# Nanobody mutations at the surface of a Tessaracoccus phosphopantetheinyl transferase domain

The target was a 4'-phosphopantetheinyl transferase domain-containing protein from an unclassified Tessaracoccus. The site spanned helices, strands and loops and presented a mixture of basic, acidic and aromatic side chains.

Target sequence: MAVDVWWADLRSADVERAAELPAAERARLEELDASADRGRRLLGALLLQEALRTARGLPPGAAVELDRTCETCGGPHGRPRPSDGLGPFVSVSHSGLLVAVAASYQAAVGVDVQRTAAAGKTWDWVVAEARFKAGLPEGAGTVLQLDPPLAGYTAALTVAADEAQVVHHWPRA

Starting nanobody (VHH, 114 residues): QVQLVESGGGLVQAEGSLRLSCLVSGDVDFDDDMGWYRQAPGKQREFVARINDDGLIGYADSVRGRFTISKDNSKKTLYLQMGSLQPEDTAVYYCRLIDDGDYWGQGTQVTVSS

Backbone model:
């Protein structure tokens, strides 16, 4: 089966595009205290909407409402999923200059991207984080090493399936 | 000059409860990856619980259902509520925060008597 992965580079970011997000997603960005990571989270939300529009065949400017209810406590800090329950499964990761979104209709997915200079974020750590994002127990699922579009990054994709192949969607200039 | 300072450890009888706190100070993204780890005498440090940068919560199988991780962003404090403690939970408990750096606290001792 194929898993689609989208990439974005923060150096091409346009903060005025926040208006393209669903109102709830904009409001969640405004709740952030630290401005240092706000740009990365804005781009993550934008890239997630682009991935959802592409996966669902929606026109430009369409928005998909997201449910972020935590499975453990019911609070608003859970993994994102389309609120209508029609999929796809998604996962978002950002580190340094990169944002990645993974999507699949067929299986739960998790993606994790990290700068290779970050201490303690070894390949095993990156895989474990990706597996955690997919809701997979230790050792479960299929693990793929991704090739990020910038040097100096490590990235893993996990999939709740026996096999998977990646279809990359690289950033547009 | 990021600092993580654990507190709340101590001696407790089996089936007892403790709440650990980790106060974070310095110029760091408190919304990034945080967690609790522990190290028993003669053993390697092991994962206990985490909250990642998306707010997702995970636990080691050995503590699931007994321990609860949480945080208070206004106080920059990470918590670990430990219930149904057993002698096997005896360890030094460490707080960890990972953003661009990898930061550890000095640890707090938890001792569970049988």
């Amino acid at each position: 089966m194929a898993v689609d992965v989208w990439w974005a580079d923060l150096r091409s970011a346009d903060v005025e595009r926040a208006a393209e997000l669903p109102a709830a997603e904009r409001a969640r960005l405004e709740e952030l205290d630290a401005s240092a990571d706000r740009g990365r989270r804005l781009l993550g939300a934008l890239l997630l909407q682009e991935a959802l529009r592409t996966a669902r065949g929606l026109p430009p400017g369409a928005a998909v409402e997201l449910d972020r209810t935590c499975e453990t406590c019911g609070g608003p800090h859970g993994r994102p999923r389309p609120s209508d329950g029609l999929g796809p499964f998604v996962s978002v990761s950002h580190s340094g200059l990169l944002v990645a979104v993974a999507a699949s209709y067929q299986a739960a997915v998790g993606v994790d991207v990290q700068r290779t200079a970050a201490a303690g974020k070894t390949w095993d750590w990156v895989v474990a984080e990706a597996r955690f994002k997919a809701g997979l127990p230790e050792g479960a699922g299929t693990v793929l090493q991704l090739d990020p579009p910038l040097a100096g990054y490590t990235a893993a994709l996990t999939v709740a399936a026996d096999e998977a192949q990646v279809v990359h969607h690289w950033p547009r200039a | 000059q990021v600092q993580l300072v654990e507190s709340g450890g101590g001696l407790v009888q089996a089936e007892g409860s403790l709440r650990l706190s980790c106060l974070v100070s310095g110029d760091v993204d408190f919304d990034d990856d945080m967690g609790w780890y522990r190290q028993a005498p003669g053993k390697q440090r092991e994962f206990v619980a985490r909250i990642n940068d998306d707010g997702l919560i995970g636990y080691a199988d050995s503590v699931r259902g007994r321990f609860t991780i949480s945080k208070d962003n206004s106080k920059k404090t990470l918590y670990l509520q430990m219930g149904s403690l057993q002698p096997e939970d005896t360890a030094v408990y460490y707080c960890r925060l990972i953003d661009d750096g990898d930061y550890w606290g000095q640890g707090t001792q938890v001792t569970v008597s049988s």

All structures and binding outcomes were computed predictions rather than measurements. Residues were numbered sequentially along each chain, not by an antibody scheme. Each candidate was built from and compared with the best design so far, called the reference.

## 1. Ile57 to Tyr

Mutation of Ile57 to Tyr in CDR2 was predicted to boost binding, and the candidate became the reference. Both residues lay against target His77, but Tyr57 also joined it through a backbone-to-backbone hydrogen bond, suggesting that the ring helped seat the two main chains together. Elsewhere, binder Asp32 gained a salt bridge to target Lys121.

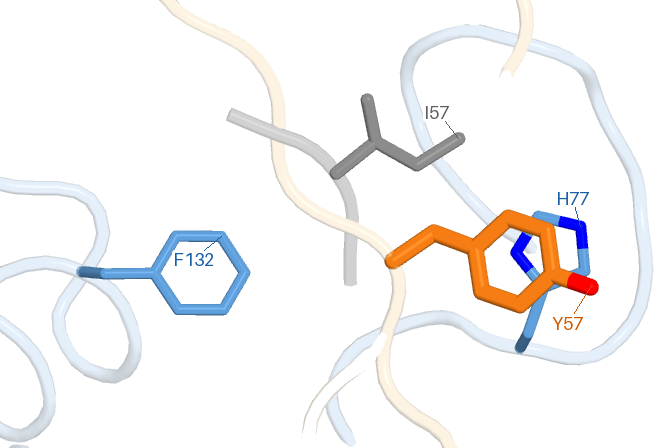
Ile57 to Tyr near target His77 and Phe132, with the old side chain in gray, the new one in orange and target residues in blue. Each close-up shows one of several predicted models, with close polar atoms joined by dashes; the discussion ignores those that don't recur across predictions.

## 2. Asp100 to Asn

Changing Asp100 to Asn in CDR3 was computed to be about neutral, and the reference was kept. The aspartate had formed a salt bridge with target Arg115, which the uncharged amide only grazed. That ion pair apparently contributed little net benefit.

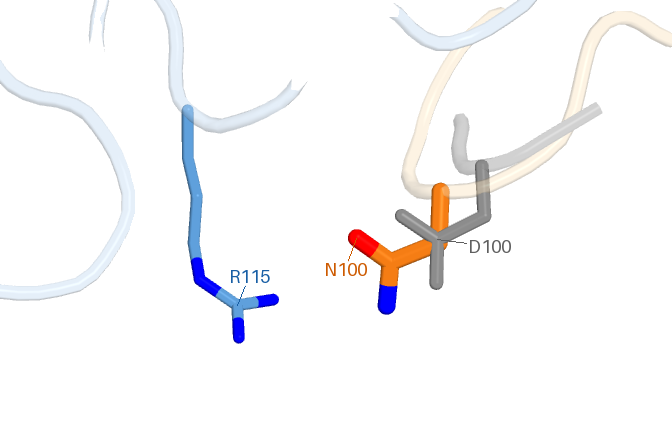
Asp100 to Asn beside target Arg115.

## 3. Asp29 to Glu and Asp102 to Gly

The combination of Asp29 to Glu in CDR1 and Asp102 to Gly in CDR3 was disfavored by the calculation and discarded. Binder Asp29 had sat near the like charge of target Asp37, and binder Asp102 against target Gly120. Glutamate retained the negative charge, while glycine removed a side chain and may have loosened CDR3. The candidate could not be placed reliably, leaving the cause unresolved.

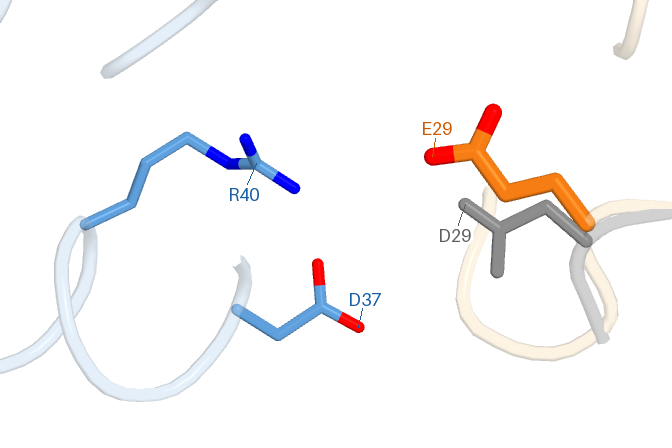
Asp29 to Glu, overlaid on the reference pose, with target Asp37 and Arg40.

## 4. Asp54 to Tyr

For Asp54 to Tyr in CDR2, the predicted effect was strongly negative, and the reference stood. The aspartate had made only light contact with target Arg28, Arg41, Val92 and His94, and no dependable pose emerged for tyrosine. A small acid plausibly suited this arginine-flanked spot, where a bulky neutral ring may not have fitted.

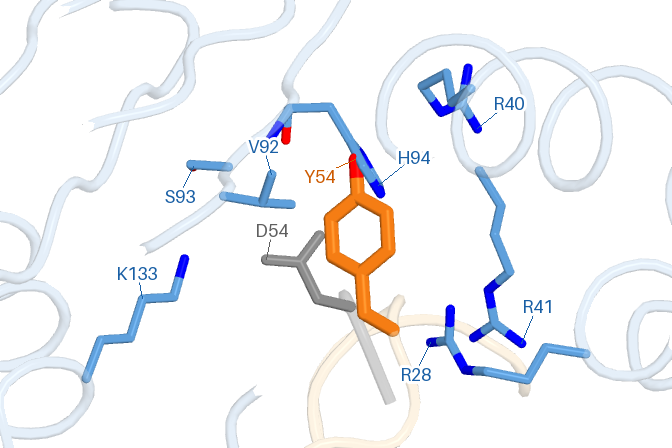
Asp54 to Tyr, overlaid on the reference pose, with target Arg28, Arg41, Val92 and His94.

## 5. Asp33 to Leu and Arg50 to Trp

Together, Asp33 to Leu in CDR1 and Arg50 to Trp in CDR2 were predicted to diminish binding sharply, and neither was kept. Asp33 had paired with target Lys121 and touched Trp125, albeit near the acidic Glu129. Binder Arg50 had formed a salt bridge with target Glu129 and rested on Phe132. Hydrophobic replacements could not sustain such ion pairs, but the new pose was uncertain and neither mutation could be blamed individually.

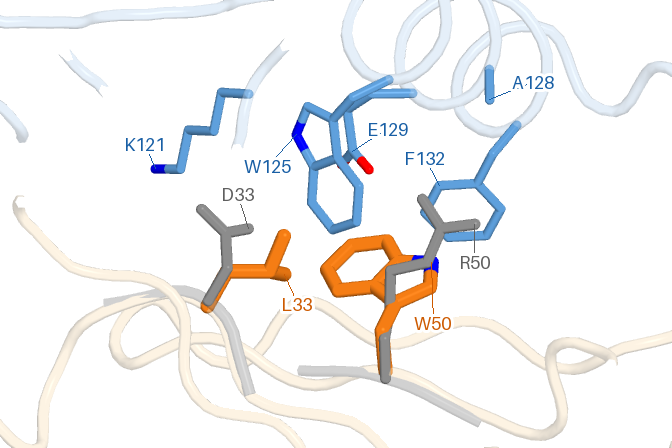
Asp33 to Leu and Arg50 to Trp, overlaid on the reference pose, with target Lys121, Trp125, Glu129 and Phe132.

## 6. Asp32 to Arg

The CDR1 charge reversal Asp32 to Arg left predicted binding essentially unchanged and was not adopted. The salt bridge to target Lys121 gave way to contact with target Ser95 and a hydrogen bond to the His94 backbone, near the like charge of Arg40. Binder Asp29 and Asp31 gained salt bridges to target Arg40 and Arg41, respectively, so gains and losses may have cancelled.

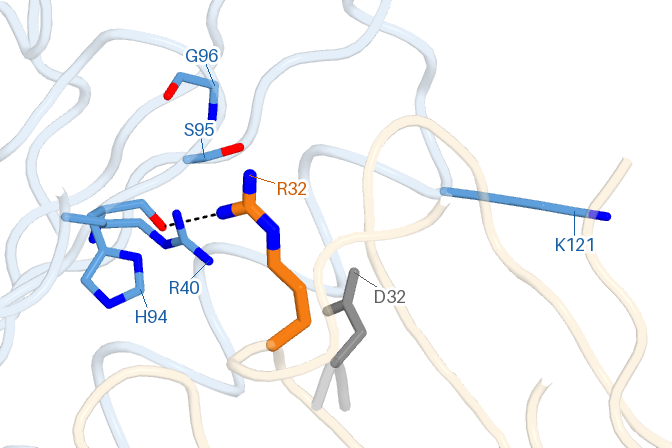
Asp32 to Arg among target Arg40, His94, Ser95 and Lys121.

## 7. Ile98 to His

Ile98 to His in CDR3 was computed to be unfavorable, so isoleucine stayed. It had contacted target Gly120, Lys121 and Trp125, whereas histidine retained only Trp125. Binder Asp32 and Asp33 also lost their salt bridges to target Lys121. The polar ring probably fitted this surface less well than an aliphatic side chain.

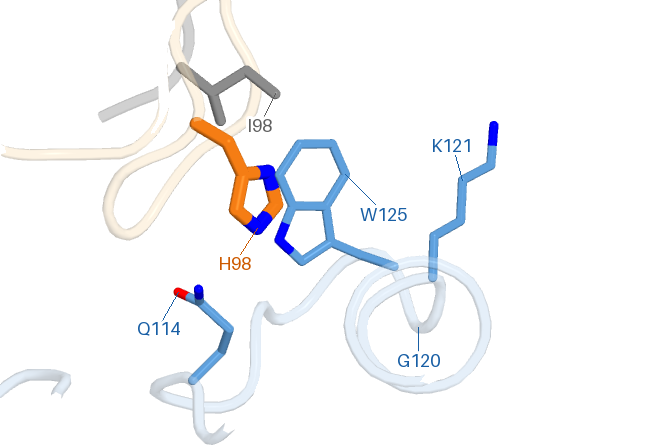
Ile98 to His with target Gln114, Gly120, Lys121 and Trp125.

## 8. Asp29 to Tyr and Leu56 to Ile

The candidate carrying Asp29 to Tyr in CDR1 and Leu56 to Ile in CDR2 was strongly favored by the calculation and became the reference. Tyr29 removed a negative charge near target Asp37 and lay against Ala36 and Arg40 of the same helix. Binder Phe30 and Asp31 gained backbone hydrogen bonds to target Asp37, and Asp31 paired with target Arg41, although the salt bridges to target Lys121 disappeared.

Binder Ile56 kept leucine's contacts with target Gly78, Arg79 and Phe132 but lost Lys133. Reduced repulsion and a closer CDR1 fit offered a plausible explanation, though this candidate did not separate the two mutations.

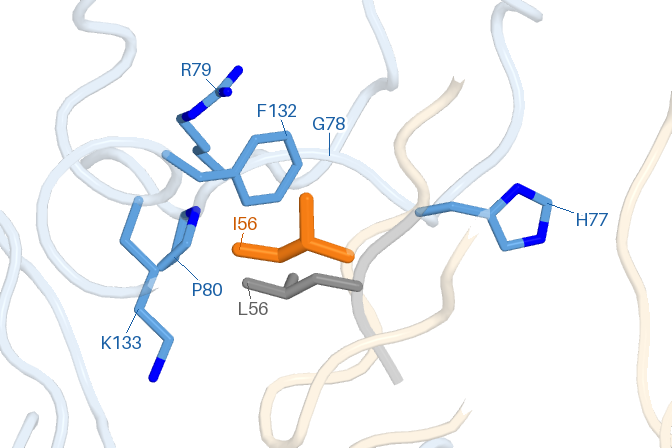
Leu56 to Ile with target Gly78, Arg79, Phe132 and Lys133.

## 9. Gly58 to Arg

The predicted effect of Gly58 to Arg in CDR2 was negative, and the mutation was dropped. Glycine had scarcely reached target Phe132, while arginine leaned on that ring and formed a salt bridge with target Glu129. These added contacts did not explain the result. Competition with binder Arg50, which engaged the same residues, was one possibility.

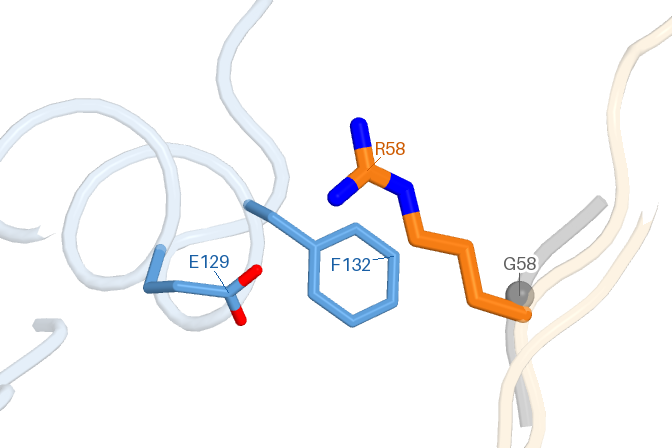
Gly58 to Arg beside target Glu129 and Phe132.

## 10. Asp31 to Glu

Lengthening Asp31 to Glu in CDR1 was predicted to diminish binding, and the reference was retained. Glutamate preserved the salt bridge to target Arg41 and the contacts with Leu32 and Asp37, but lacked aspartate's backbone hydrogen bonds to target Asp37 and His94. The extra methylene may have displaced the loop's main chain, making length important as well as charge.

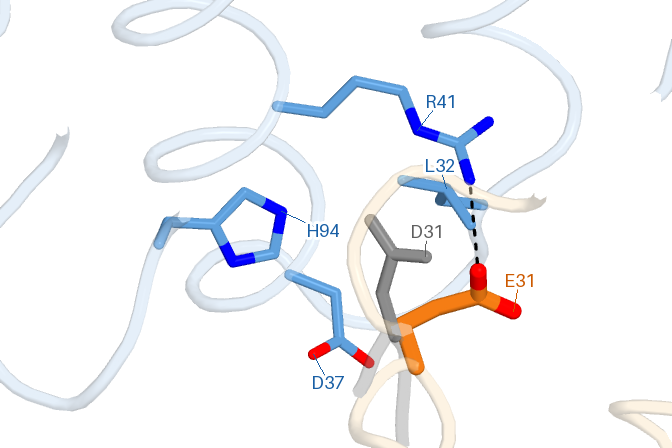
Asp31 to Glu with target Leu32, Asp37, Arg41 and His94.

## 11. Phe30 to Asn and Ile98 to Trp

Phe30 to Asn in CDR1, combined with Ile98 to Trp in CDR3, was computed to be unfavorable and was set aside. Tryptophan extended the contact with target Trp125 to Gln114, Lys121 and Thr122. However, binder position 30 lost its backbone hydrogen bond to target Asp37 and kept no stable contact, while binder Tyr29 left target Ala36 and Arg40. Either mutation could have unsettled CDR1, at a cost that the broader CDR3 contact apparently did not repay.

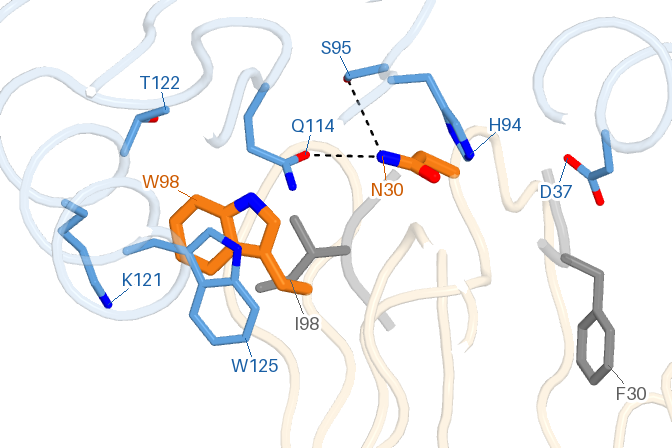
Ile98 to Trp and Phe30 to Asn with target Asp37, Gln114, Lys121, Thr122 and Trp125.

## 12. Asp32 to Tyr and Arg50 to Asn

Pairing Asp32 to Tyr in CDR1 with Arg50 to Asn in CDR2 was heavily disfavored by the calculation, and both were rejected. In the reference, Asp32 formed a salt bridge with target Arg40, and Arg50 with target Glu129 while also touching Phe132. Both charges were removed, and no trustworthy pose resulted. The loss of Arg50, shared with candidate 5, hinted at its importance without isolating it.

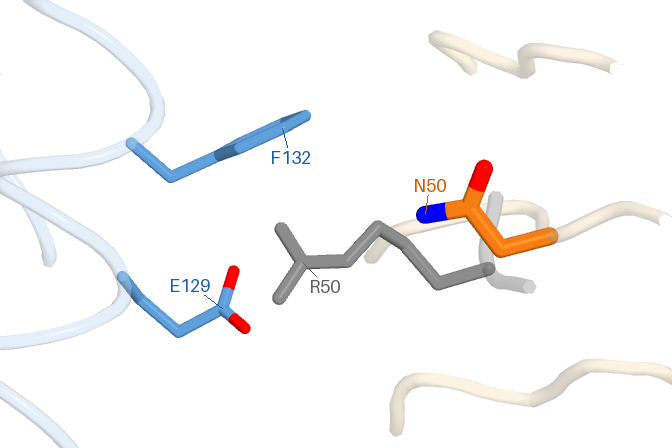
Arg50 to Asn near target Glu129 and Phe132.

## 13. Asp100 to Glu

Asp100 to Glu in CDR3 had no appreciable predicted effect, and aspartate remained. Glutamate maintained both the packing and the salt bridge with target Arg115 and also reached target Gly96. Together with candidate 2, this suggested tolerance of modest changes in length or charge.

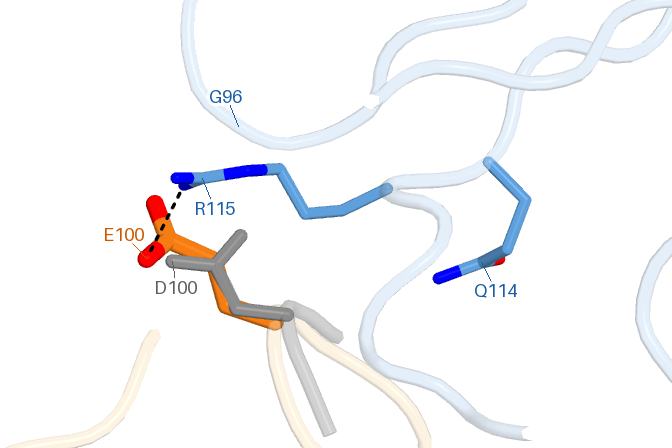
Asp100 to Glu with target Gly96, Gln114 and Arg115.

## 14. Asn52 to Asp and Ile98 to Val

For Asn52 to Asp in CDR2 with Ile98 to Val in CDR3, the predicted effect was positive, and both entered the reference. Asparagine had only brushed target Glu129, Phe132 and Lys133, whereas aspartate settled against Phe132 and formed a salt bridge with Lys133. Valine preserved isoleucine's contact with target Trp125. The new ion pair was a plausible contributor, but neither mutation was tested alone.

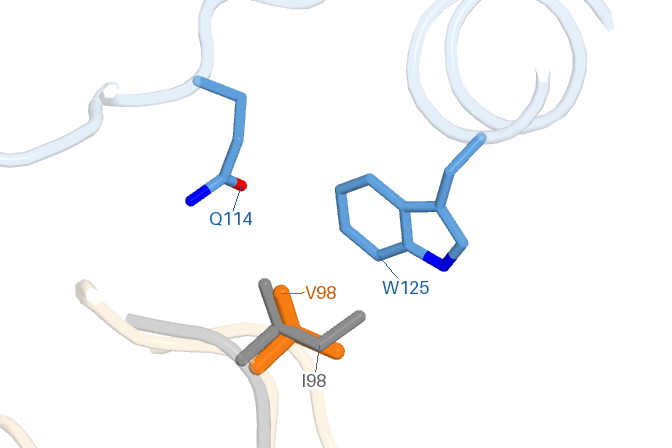
Ile98 to Val beside target Gln114 and Trp125.

## 15. Tyr29 to Phe and Ile56 to Leu

Tyr29 to Phe in CDR1 and the CDR2 reversion Ile56 to Leu were jointly predicted to diminish binding and were not carried forward. Lacking the hydroxyl, Phe29 contacted target Asp37 instead of Ala36 and Arg40. Leucine, like isoleucine, touched target Gly78, Arg79 and Phe132, but binder Asp52 lost its salt bridge to target Lys133. A shift in either loop could have been responsible.

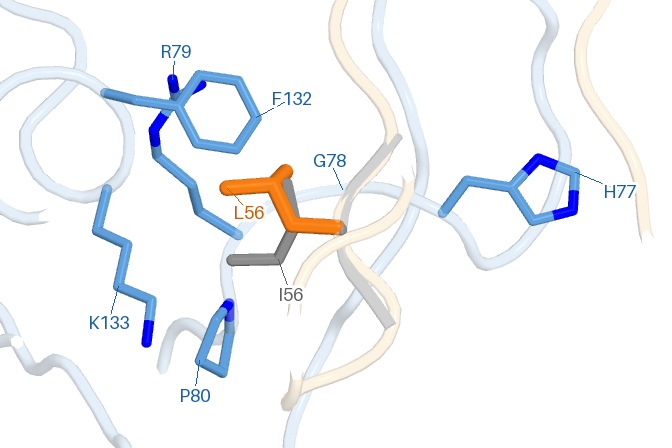
Ile56 to Leu with target Gly78, Arg79, Phe132 and Lys133.

## 16. Tyr29 to Ala

Truncating Tyr29 to Ala in CDR1 was disfavored by the calculation, leaving the reference in place. Packing against target Ala36 and Arg40 gave way to glancing contact with Asp37 and Arg40. Binder Asp31 lost its backbone hydrogen bond to target Asp37 and switched its salt bridge from target Arg41 to Arg40, which no longer paired with binder Asp32. Tyrosine therefore appeared to help position the neighboring acids.

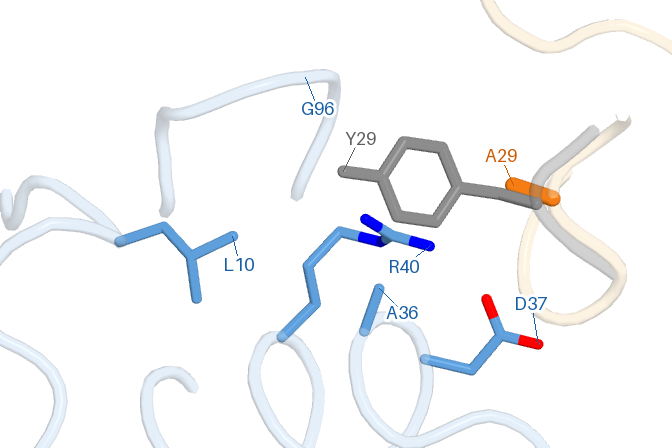
Tyr29 to Ala with target Ala36, Asp37 and Arg40.

## The resulting design and the target's preferences

Candidate 14 was the best overall, with predicted binding far better than that of the starting nanobody. It carried Asp29 to Tyr, Asn52 to Asp, Leu56 to Ile, Ile57 to Tyr and Ile98 to Val, and its interface was modelled with confidence.

Final sequence: QVQLVESGGGLVQAEGSLRLSCLVSGDVYFDDDMGWYRQAPGKQREFVARIDDDGIYGYADSVRGRFTISKDNSKKTLYLQMGSLQPEDTAVYYCRLVDDGDYWGQGTQVTVSS

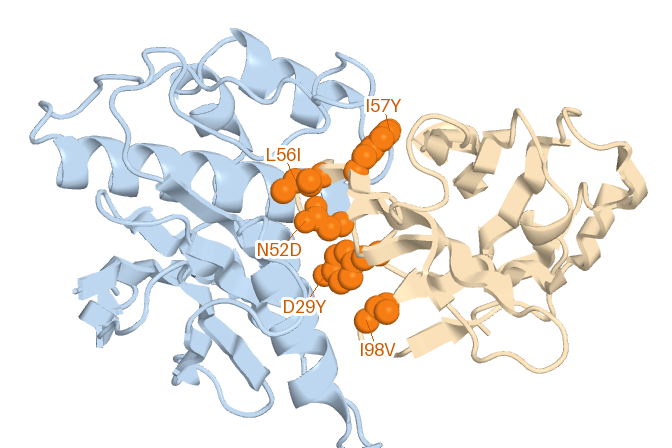
The final complex, with the target in pale blue, the binder in pale orange and side chains that differ from the start as orange spheres.

The predictions favored short acids facing the target's basic residues: binder Asp31 with target Arg41, binder Asp52 and Asp53 with target Lys133, and binder Asp54 with target Arg28 and Arg68. Binder Arg50 supplied the complementary charge for target Glu129. Tyrosine was preferred at binder position 29, against target Ala36 and Arg40, and at 57, against target His77. Branched aliphatic residues suited position 56, where isoleucine met target Gly78, Arg79 and Phe132, and position 98, where valine or isoleucine met target Trp125. Support for binder Arg50, Asp52, Ile56 and Val98 came only from paired mutations, and Asp53 was never varied.

The calculations tolerated the single mutations at binder positions 32 and 100. They argued against truncating Tyr29, lengthening Asp31, or placing tyrosine at 54, arginine at 58 or histidine at 98, and less directly against tryptophan at 98 or replacing Arg50. Overall, they favored matched charges and preserved backbone hydrogen bonds over larger side chains that simply added contacts.